Scientist: The target is a Rho-GAP domain-containing protein: MDLRQTEGFHILQANDSGCNHSVAEALLIFLEALPEPVVCYELYQRCLDSSHDSRLCKQLVSQLSRPHRNVFRYLMSFLKELLKHSNNNNLTANLIATLFASLLIRPPPNMASRQSGHDRQKAINFILGFLMSADDD

The starting design is an 80-residue minibinder: MKKSALDIFIEKAVEFLAGIEIEEEDDGKIVLVFKLPPDDPDDEDDEPAELRFPLDEEQRKKFARVFALFRKALEEREKQ

Modelled complex:
Amino acid sequence: MDLRQTEGFHILQANDSGCNHSVAEALLIFLEALPEPVVCYELYQRCLDSSHDSRLCKQLVSQLSRPHRNVFRYLMSFLKELLKHSNNNNLTANLIATLFASLLIRPPPNMASRQSGHDRQKAINFILGFLMSADDD
Amino acid sequence: MKKSALDIFIEKAVEFLAGIEIEEEDDGKIVLVFKLPPDDPDDEDDEPAELRFPLDEEQRKKFARVFALFRKALEEREKQ
């Protein structure tokens, strides 16, 4: 997937004058280049299966190894703060969730060509649930 | 002054990337290391977490390029 062509990436770059694009691009390329995604491959299918229920999503995050969990929570706090400063939270949250789901929740290599649009939407819903949460947990 | 959503994203992206290091382990393996603050700052026993990824040669080159891009972008940002 070319992350630079996703709609979420374009929102992050809208009306930017250049150097801020490069920092944003570095972060996104960094997350994509990780040898294993932040949501580790072992929990990929559970992540999809949990995406409909916020309690199950929180339980899954608690099952990540401590380093993966710390990175995940840092990134979610990061994105929630970004959304607080945006003009269109609902549309913007969906586009941001689409981008970061593709970076953080990747199918294992033996399944990469088999990810359906339905599976992708489940991954998006997993992220979106954390972004749209009203609590500060 | 008011910060835009993009300004917040960039500040957080800089903070995140600056917390990442490339280390050589005792056996000569090159690893990517994340050093992030603890989950619960109120818990004195909660230690900072480290996420370690061993890198092969291709991955090492890719991350070196990412960090070069990051450093160049920071330098250009400071010139404005």

Where do they meet?

Colleague: On a mostly helical surface. The binder's first helix lies against target Leu27, Tyr74, Phe78 and His85. Its strands and second helix gather around target Phe30, Leu34 and Pro35, and an acidic loop reaches target Arg66, Arg69 and Arg73. All the structures and binding effects here are computed, not measured, and may be mistaken.

Scientist: The first round makes Phe34Val, Pro37Ser and Phe53Asn in the binder. Phe34 touches target Phe30, Leu34 and Val71, Pro37 grazes target Asn70, and Phe53 meets target Leu34 and Pro35. What's the likely effect?

Colleague: Likely no real change, so the starting design stays. Val34 keeps only target Phe30, Asn53 keeps target Pro35, and Ser37 has no steady partner. Neither strand's aromatic ring seems essential.

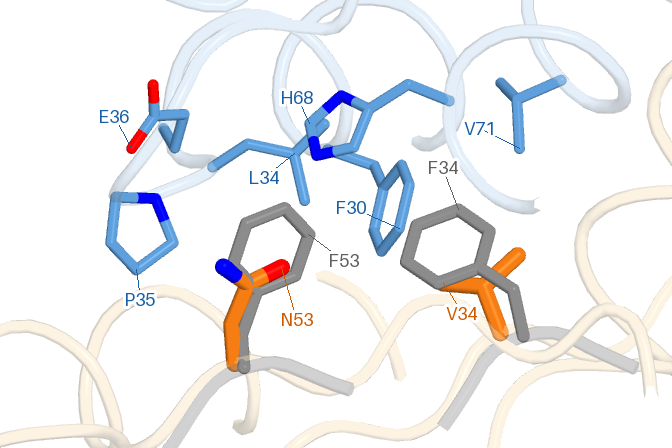
Phe53Asn and Phe34Val near target Phe30, Leu34 and Pro35, with old side chains gray, new ones orange and target residues blue. Here and below, any dashes link polar atoms that lie close in one sampled model; the description keeps to bonds found in a majority of the models.

Scientist: Next come Phe53Tyr, Phe63Tyr and Arg77Tyr. Both phenylalanines touch target Leu34 and Pro35, Phe63 also meets target Phe30 and Ala33, and Arg77 rests on target Cys19. Is affinity enhanced over the running best?

Colleague: No, predicted affinity is diminished, and the variant has no reliable placement. New hydroxyls may suit that nonpolar patch poorly, but no single change can be blamed.

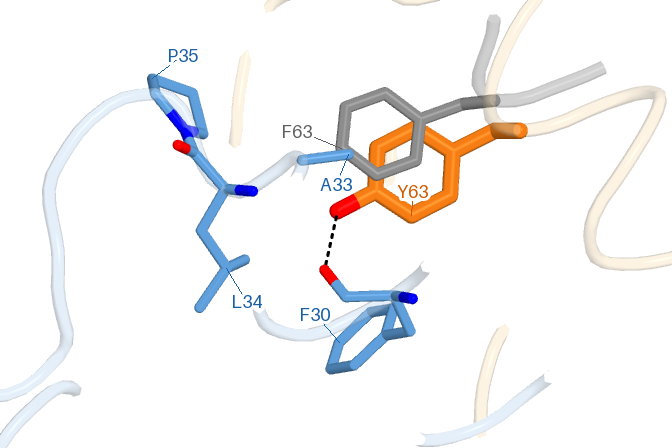
Phe63Tyr beside target Phe30, Ala33, Leu34 and Pro35.

Scientist: Consider Ile8Val, in the first helix, where isoleucine lies against target Glu81 and His85. Does it raise, lower or preserve binding?

Colleague: It raises predicted binding and becomes the running best. Valine keeps both partners, and binder Leu6 picks up target Asn15. Being one carbon smaller may let the helix settle more comfortably.

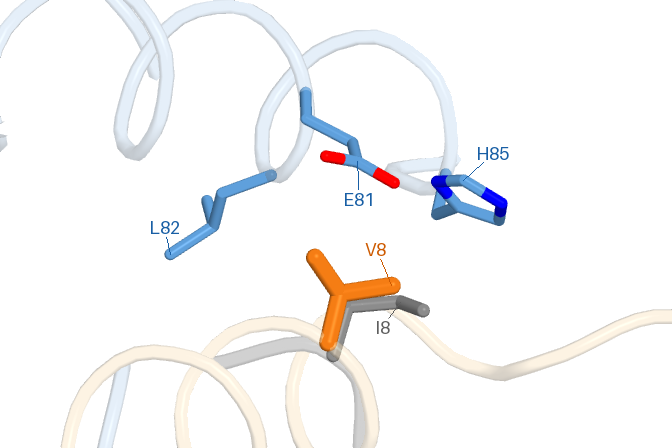
Ile8Val beside target Glu81, Leu82 and His85.

Scientist: On that helix, take Phe9Leu, Lys12Arg and Val14Leu. Phe9 sits among target Leu12, Ala24, Leu27, Phe78 and Leu82. Lys12 contacts target Tyr74, Phe78 and Glu81, and Val14 brushes target Val23. Is binding tighter or looser?

Colleague: Much looser in the prediction, with no dependable pose. The changes may together disturb how the helix seats, though their effects can't be separated.

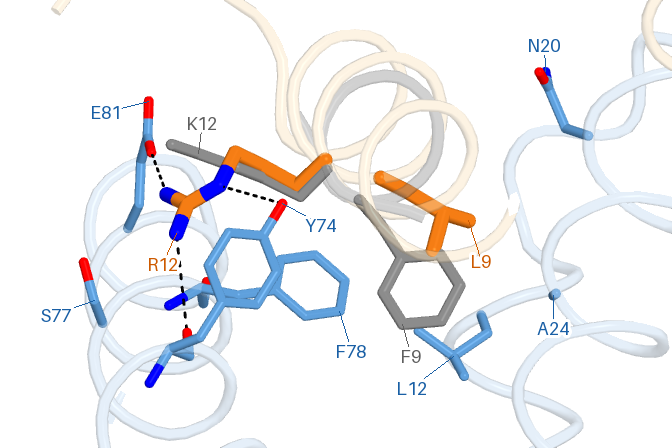
Phe9Leu and Lys12Arg near target Leu12, Phe78 and Glu81.

Scientist: Are Leu17Asn, Ile20Val and Phe34Tyr likely to hurt? All three original residues touch target Phe30, with Leu17 also against target Ala26 and Leu27.

Colleague: Yes, they likely hurt a great deal, and no convincing complex emerges. An amide and a hydroxyl around target Phe30 could be costly to bury without hydrogen-bond partners.

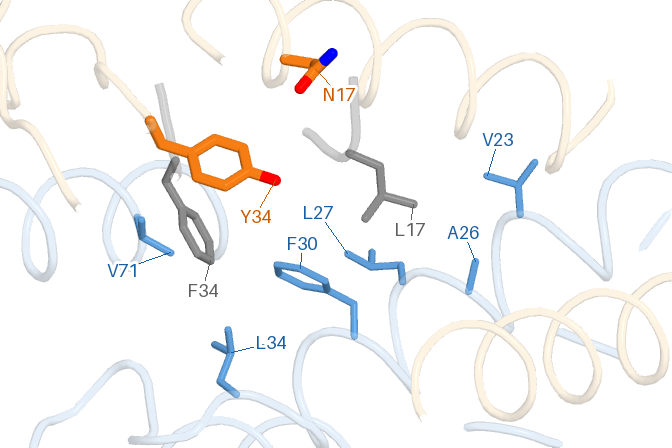
Phe34Tyr and Leu17Asn, laid onto the earlier design's pose, near target Leu27, Phe30 and Val71.

Scientist: In the binder's loop, Asp39 forms salt bridges with target Arg69 and Arg73 and touches target Asn70. Would you expect Asp39Ala to help?

Colleague: No, modelled engagement seems unaffected, and the change isn't kept. Alanine touches target Arg73 but loses the bridges. Perhaps competition from water leaves those charge pairs worth little.

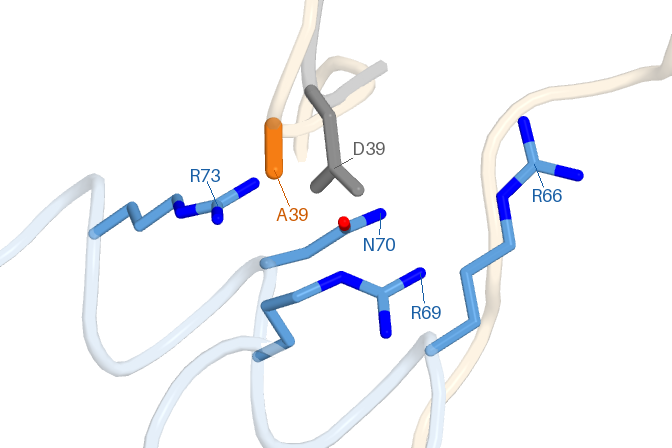
Asp39Ala near target Arg69, Asn70 and Arg73.

Scientist: Asp46, in the same loop, only grazes target Arg66. What's the likely effect of Asp46Ser?

Colleague: Likely no real change, so aspartate stays. Serine grazes the same arginine, suggesting there is little interaction to lose.

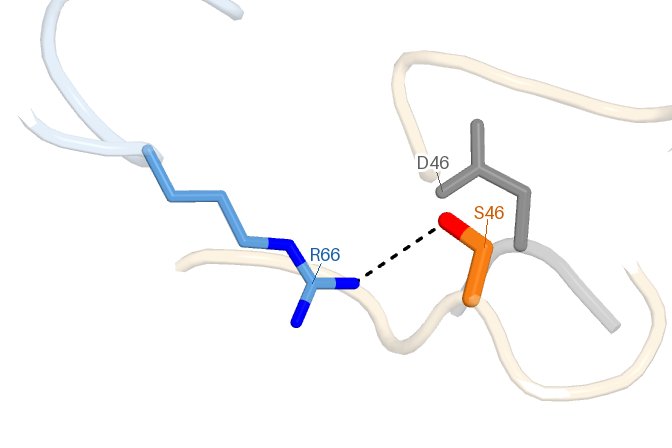
Asp46Ser beside target Arg66.

Scientist: Ala13, in the binder's first helix, rests on target Leu27. Does Ala13Ile enhance affinity?

Colleague: No, predicted affinity is sharply diminished, and the binder can't be placed with confidence. This change comes alone, so the inference is cleaner: the helix probably sits too close to the target here for a bulky, branched side chain.

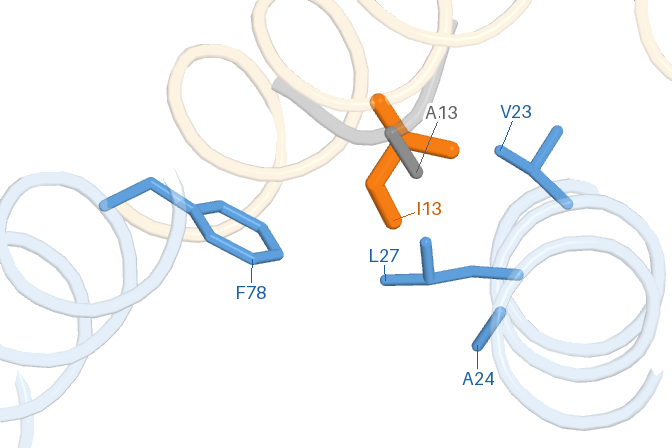
Ala13Ile among target Val23, Ala24, Leu27 and Phe78.

Scientist: Consider Phe9Trp, Leu51Val and Phe70Val. Phe9 occupies the pocket by target Phe78 and Leu82, Leu51 meets target Pro67 and His68, and Phe70 skims target Ala26. Is binding raised, lowered or preserved?

Colleague: Lowered, by the prediction, and the pose is uncertain. Tryptophan may overfill the pocket, although the two valines could also cost packing.

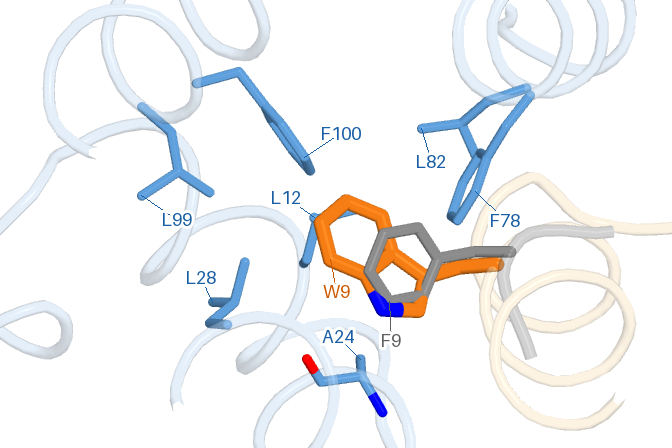
Phe9Trp among target Leu12, Ala24, Phe78 and Leu82.

Scientist: This round combines Phe9Val in that pocket with Phe16Leu and Leu36Ala. Phe16 spans target Leu27, Phe30, Leu31, Val71 and Tyr74, and Leu36 touches target Val71. Tighter or looser than the running best?

Colleague: Neither; it is predicted to bind about as well, and isn't adopted. Val9 retains target Phe78 and Leu82, Leu16 retains target Tyr74, and Ala36 meets target Pro67. New contacts from binder Pro37 to target Asn70 and Tyr74 may offset the lost packing. So a smaller residue at position 9 can be tolerated, at least in this company.

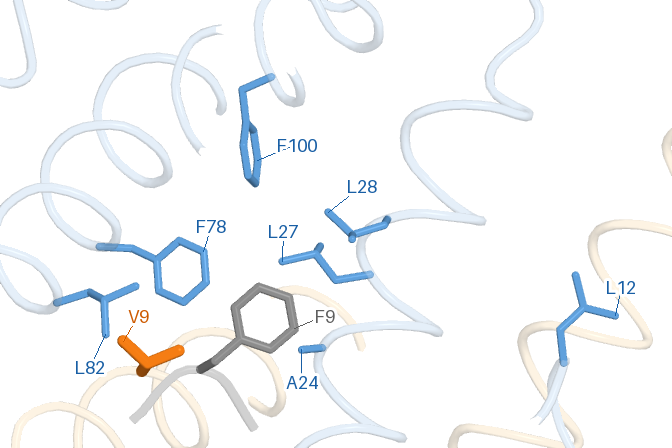
Phe9Val among target Leu12, Leu27, Phe78 and Leu82.

Scientist: Phe70, on the binder's second helix, hardly reaches target Ala26. Is Phe70Tyr likely to hurt?

Colleague: No, the predicted interaction stays about the same, and the running best stands. Tyrosine is equally peripheral, which may leave room for its hydroxyl. Binder Arg65 gains a salt bridge to target Glu25, while some first-helix contacts drop away.

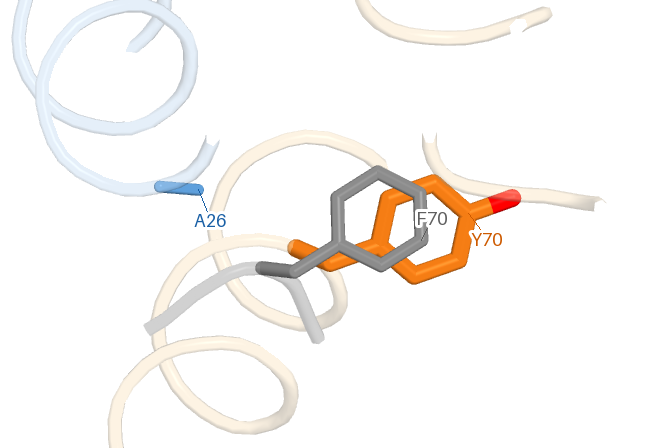
Phe70Tyr beside target Ala26.

Scientist: Would you expect Leu6Met, Phe16Val and Ala49Leu to help? Leu6 touches target Asn15 and Asp16, Phe16 covers the patch around target Phe30 and Tyr74, and the loop's Ala49 meets target Pro67 and Asn70.

Colleague: Yes, they are predicted to help greatly, and all three join the running best. Met6 reaches target Leu12 and Asp16, Val16 sits against target Leu27, Tyr74 and Phe78, and Leu49 lies along target Arg66 and Asn70. The backbones of binder Leu36 and Pro37 also gain hydrogen bonds to target Asn70. Less bulk in the middle and more reach at the edges may improve the fit, but the credit belongs to the set.

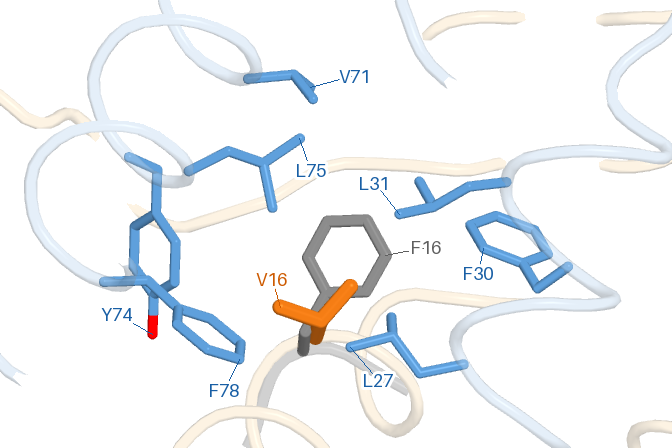
Phe16Val among target Leu27, Phe30, Tyr74 and Phe78.

Scientist: Ile20, on the binder's first strand, leans on target Phe30. What's the likely effect of Ile20Glu?

Colleague: Likely a large loss in predicted binding. Glutamate still reaches the ring, but binder Leu17 loses target Leu27. A carboxylate in this nonpolar cluster probably gives up water without compensation, so keeping a contact isn't enough.

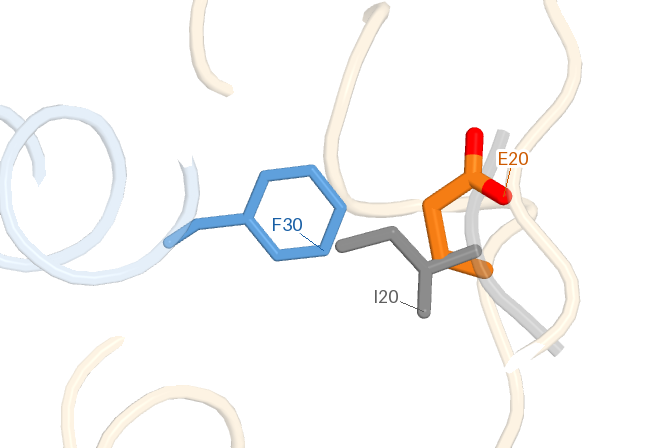
Ile20Glu beside target Phe30.

Scientist: Next are Ser4Thr, Val8Ile and Phe34Tyr. Ser4 brushes target His85, Val8 touches target Glu81 and His85, and Phe34 meets target Phe30 and Val71. Is affinity enhanced?

Colleague: No, computed affinity is greatly diminished, with no trustworthy pose. Restoring isoleucine undoes an earlier gain, and tyrosine again brings a hydroxyl toward nonpolar residues. Either could contribute.

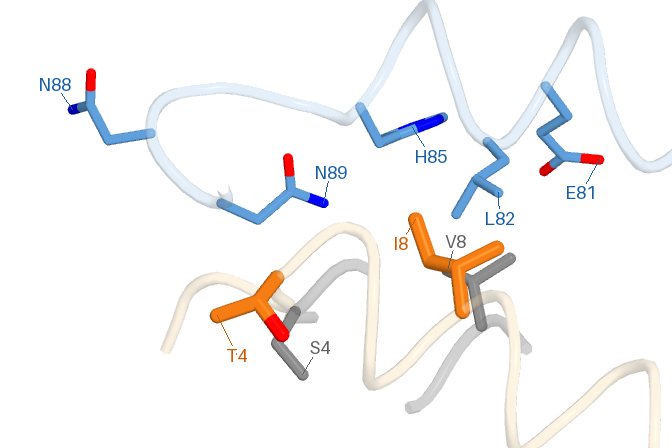
Val8Ile and Ser4Thr near target Glu81, His85 and Asn88.

Scientist: Consider Phe34Ile, Glu47Asp and Arg65Gln. Phe34 touches target Phe30 and Val71, Glu47 hydrogen-bonds with target Arg66, and Arg65 pairs with target Glu25. Do they raise, lower or preserve binding?

Colleague: They preserve it in the prediction, and aren't carried forward. Ile34 keeps target Phe30, Asp47 keeps a backbone hydrogen bond to target Arg66, and Gln65 loses the salt bridge. That bridge looks dispensable, and a smaller nonpolar residue again seems adequate at binder position 34.

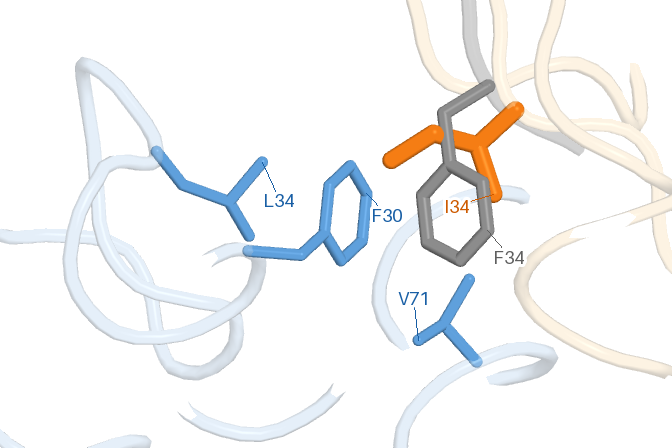
Phe34Ile beside target Phe30, Leu34 and Val71.

Scientist: Now take Ala13Ser, Phe34Tyr and Val66Ala. Ala13 faces target Leu27, Phe34 faces target Phe30 and Val71, and Val66 touches target Ala26, Ile29 and Phe30. Does this variant bind more tightly or more loosely?

Colleague: Far more loosely, as modelled, and its placement is unresolved. Adding hydroxyls while trimming nonpolar packing may be the cause. Phe34Tyr has now appeared in three large losses, though never alone.

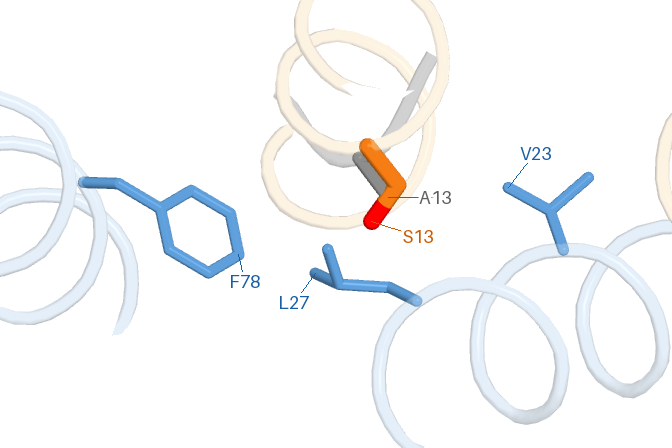
Ala13Ser near target Val23, Leu27 and Phe78.

Scientist: Are Lys12Arg, Ile20Met and Asp40Lys likely to hurt? Lys12 lies against target Phe78, Ile20 against target Phe30, and the loop's Asp40 has no steady target partner.

Colleague: No, they are predicted to help, and make the new running best. Arg12 keeps target Phe78 and forms a salt bridge with target Glu81. Met20 offers target Phe30 a flexible nonpolar chain, while Lys40 stays unengaged. The bridge or the packing could explain the gain, but neither is isolated, and Lys12Arg was also part of an earlier loss.

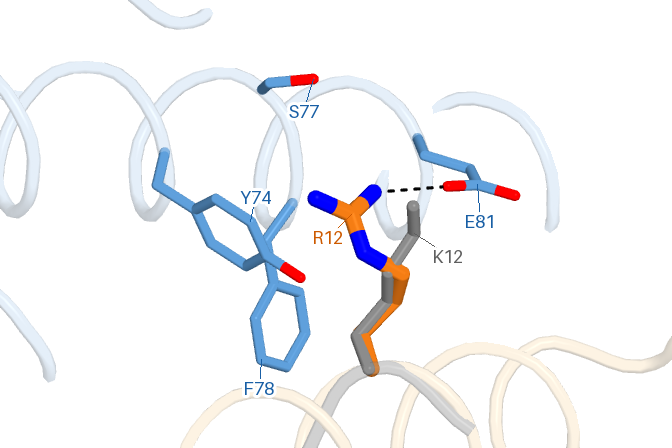
Lys12Arg near target Tyr74, Phe78 and Glu81.

Scientist: Would you expect Val8Thr, Arg12Gln and Asp39Lys to help? Val8 touches target Glu81 and His85, Arg12 holds target Phe78 and Glu81, and Asp39's backbone bonds to target Asn70.

Colleague: No, they are expected to hinder engagement severely, and no clear bound arrangement appears. Threonine makes a packing position polar, glutamine can't form the salt bridge, and lysine brings positive charge near the target's arginines. Any of these might matter.

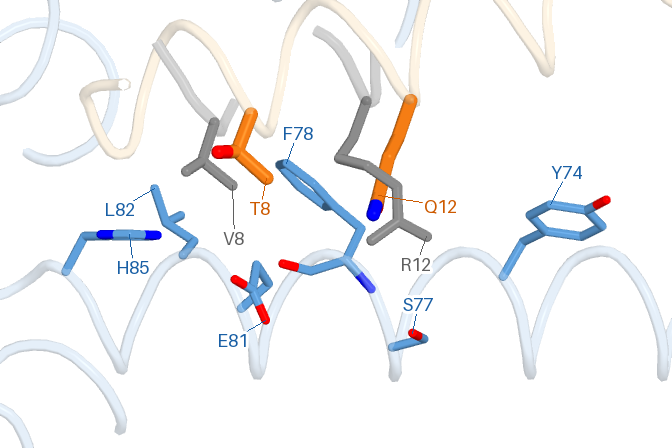
Arg12Gln and Val8Thr near target Phe78, Glu81 and His85.

Scientist: What's the likely effect of Glu47Gln, Arg65Asn and Phe70Asp? Glu47 bonds with target Arg66, Arg65 pairs with target Glu25 while close to target Arg4, and Phe70 skims target Ala26.

Colleague: Likely a large loss in predicted binding, with no reliable pose. The old contacts don't readily explain it, since all three positions have tolerated other changes. Aspartate in place of an aromatic ring might unsettle the binder's own second helix.

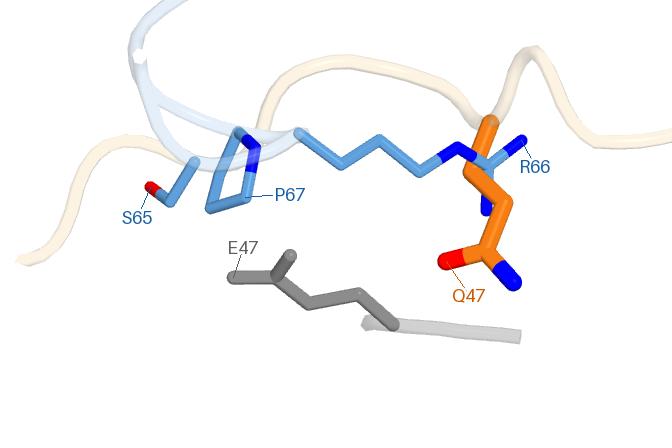
Glu47Gln, laid onto the earlier design's pose, near target Ser65, Arg66 and Pro67.

Scientist: Which design comes out best overall?

Colleague: The one carrying Leu6Met, Ile8Val, Lys12Arg, Phe16Val, Ile20Met, Asp40Lys and Ala49Leu. It has a confidently modelled interface and is predicted to bind far better than the start: MKKSAMDVFIERAVEVLAGMEIEEEDDGKIVLVFKLPPDKPDDEDDEPLELRFPLDEEQRKKFARVFALFRKALEEREKQ

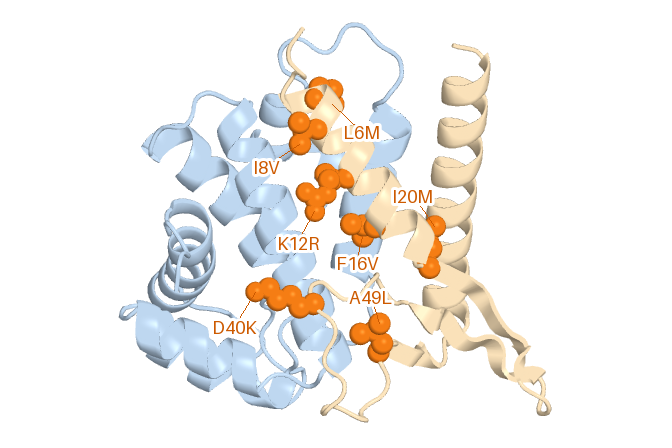
The whole final complex, with the target pale blue, the binder pale orange and side chains that differ from the start as orange spheres.

Scientist: So what does this target want from a binder?

Colleague: The predictions favor a closely fitted, largely nonpolar first helix along target Leu27, Phe78 and His85. On the binder, that means valine over isoleucine at 8, a small alanine at 13 and a hydrophobic residue at 9, where phenylalanine is retained. Met6, Val16 and the loop's Leu49 are favored as a group, and Arg12, pairing with target Glu81, belongs to another favorable set.

Around target Phe30, they favor nonpolar side chains at binder positions 17, 20, 34, 63 and 66, with some freedom of shape at 20 and 34. The loop holds target Arg66 and Asn70 through packing and backbone hydrogen bonds, while the salt bridges of binder Asp39 and Arg65 seem optional.

The clearest things to avoid are bulk at 13 and negative charge at 20, each shown by a lone change. Combined changes also argue, less firmly, against tyrosine at 34 and other polar groups in the cluster around target Phe30.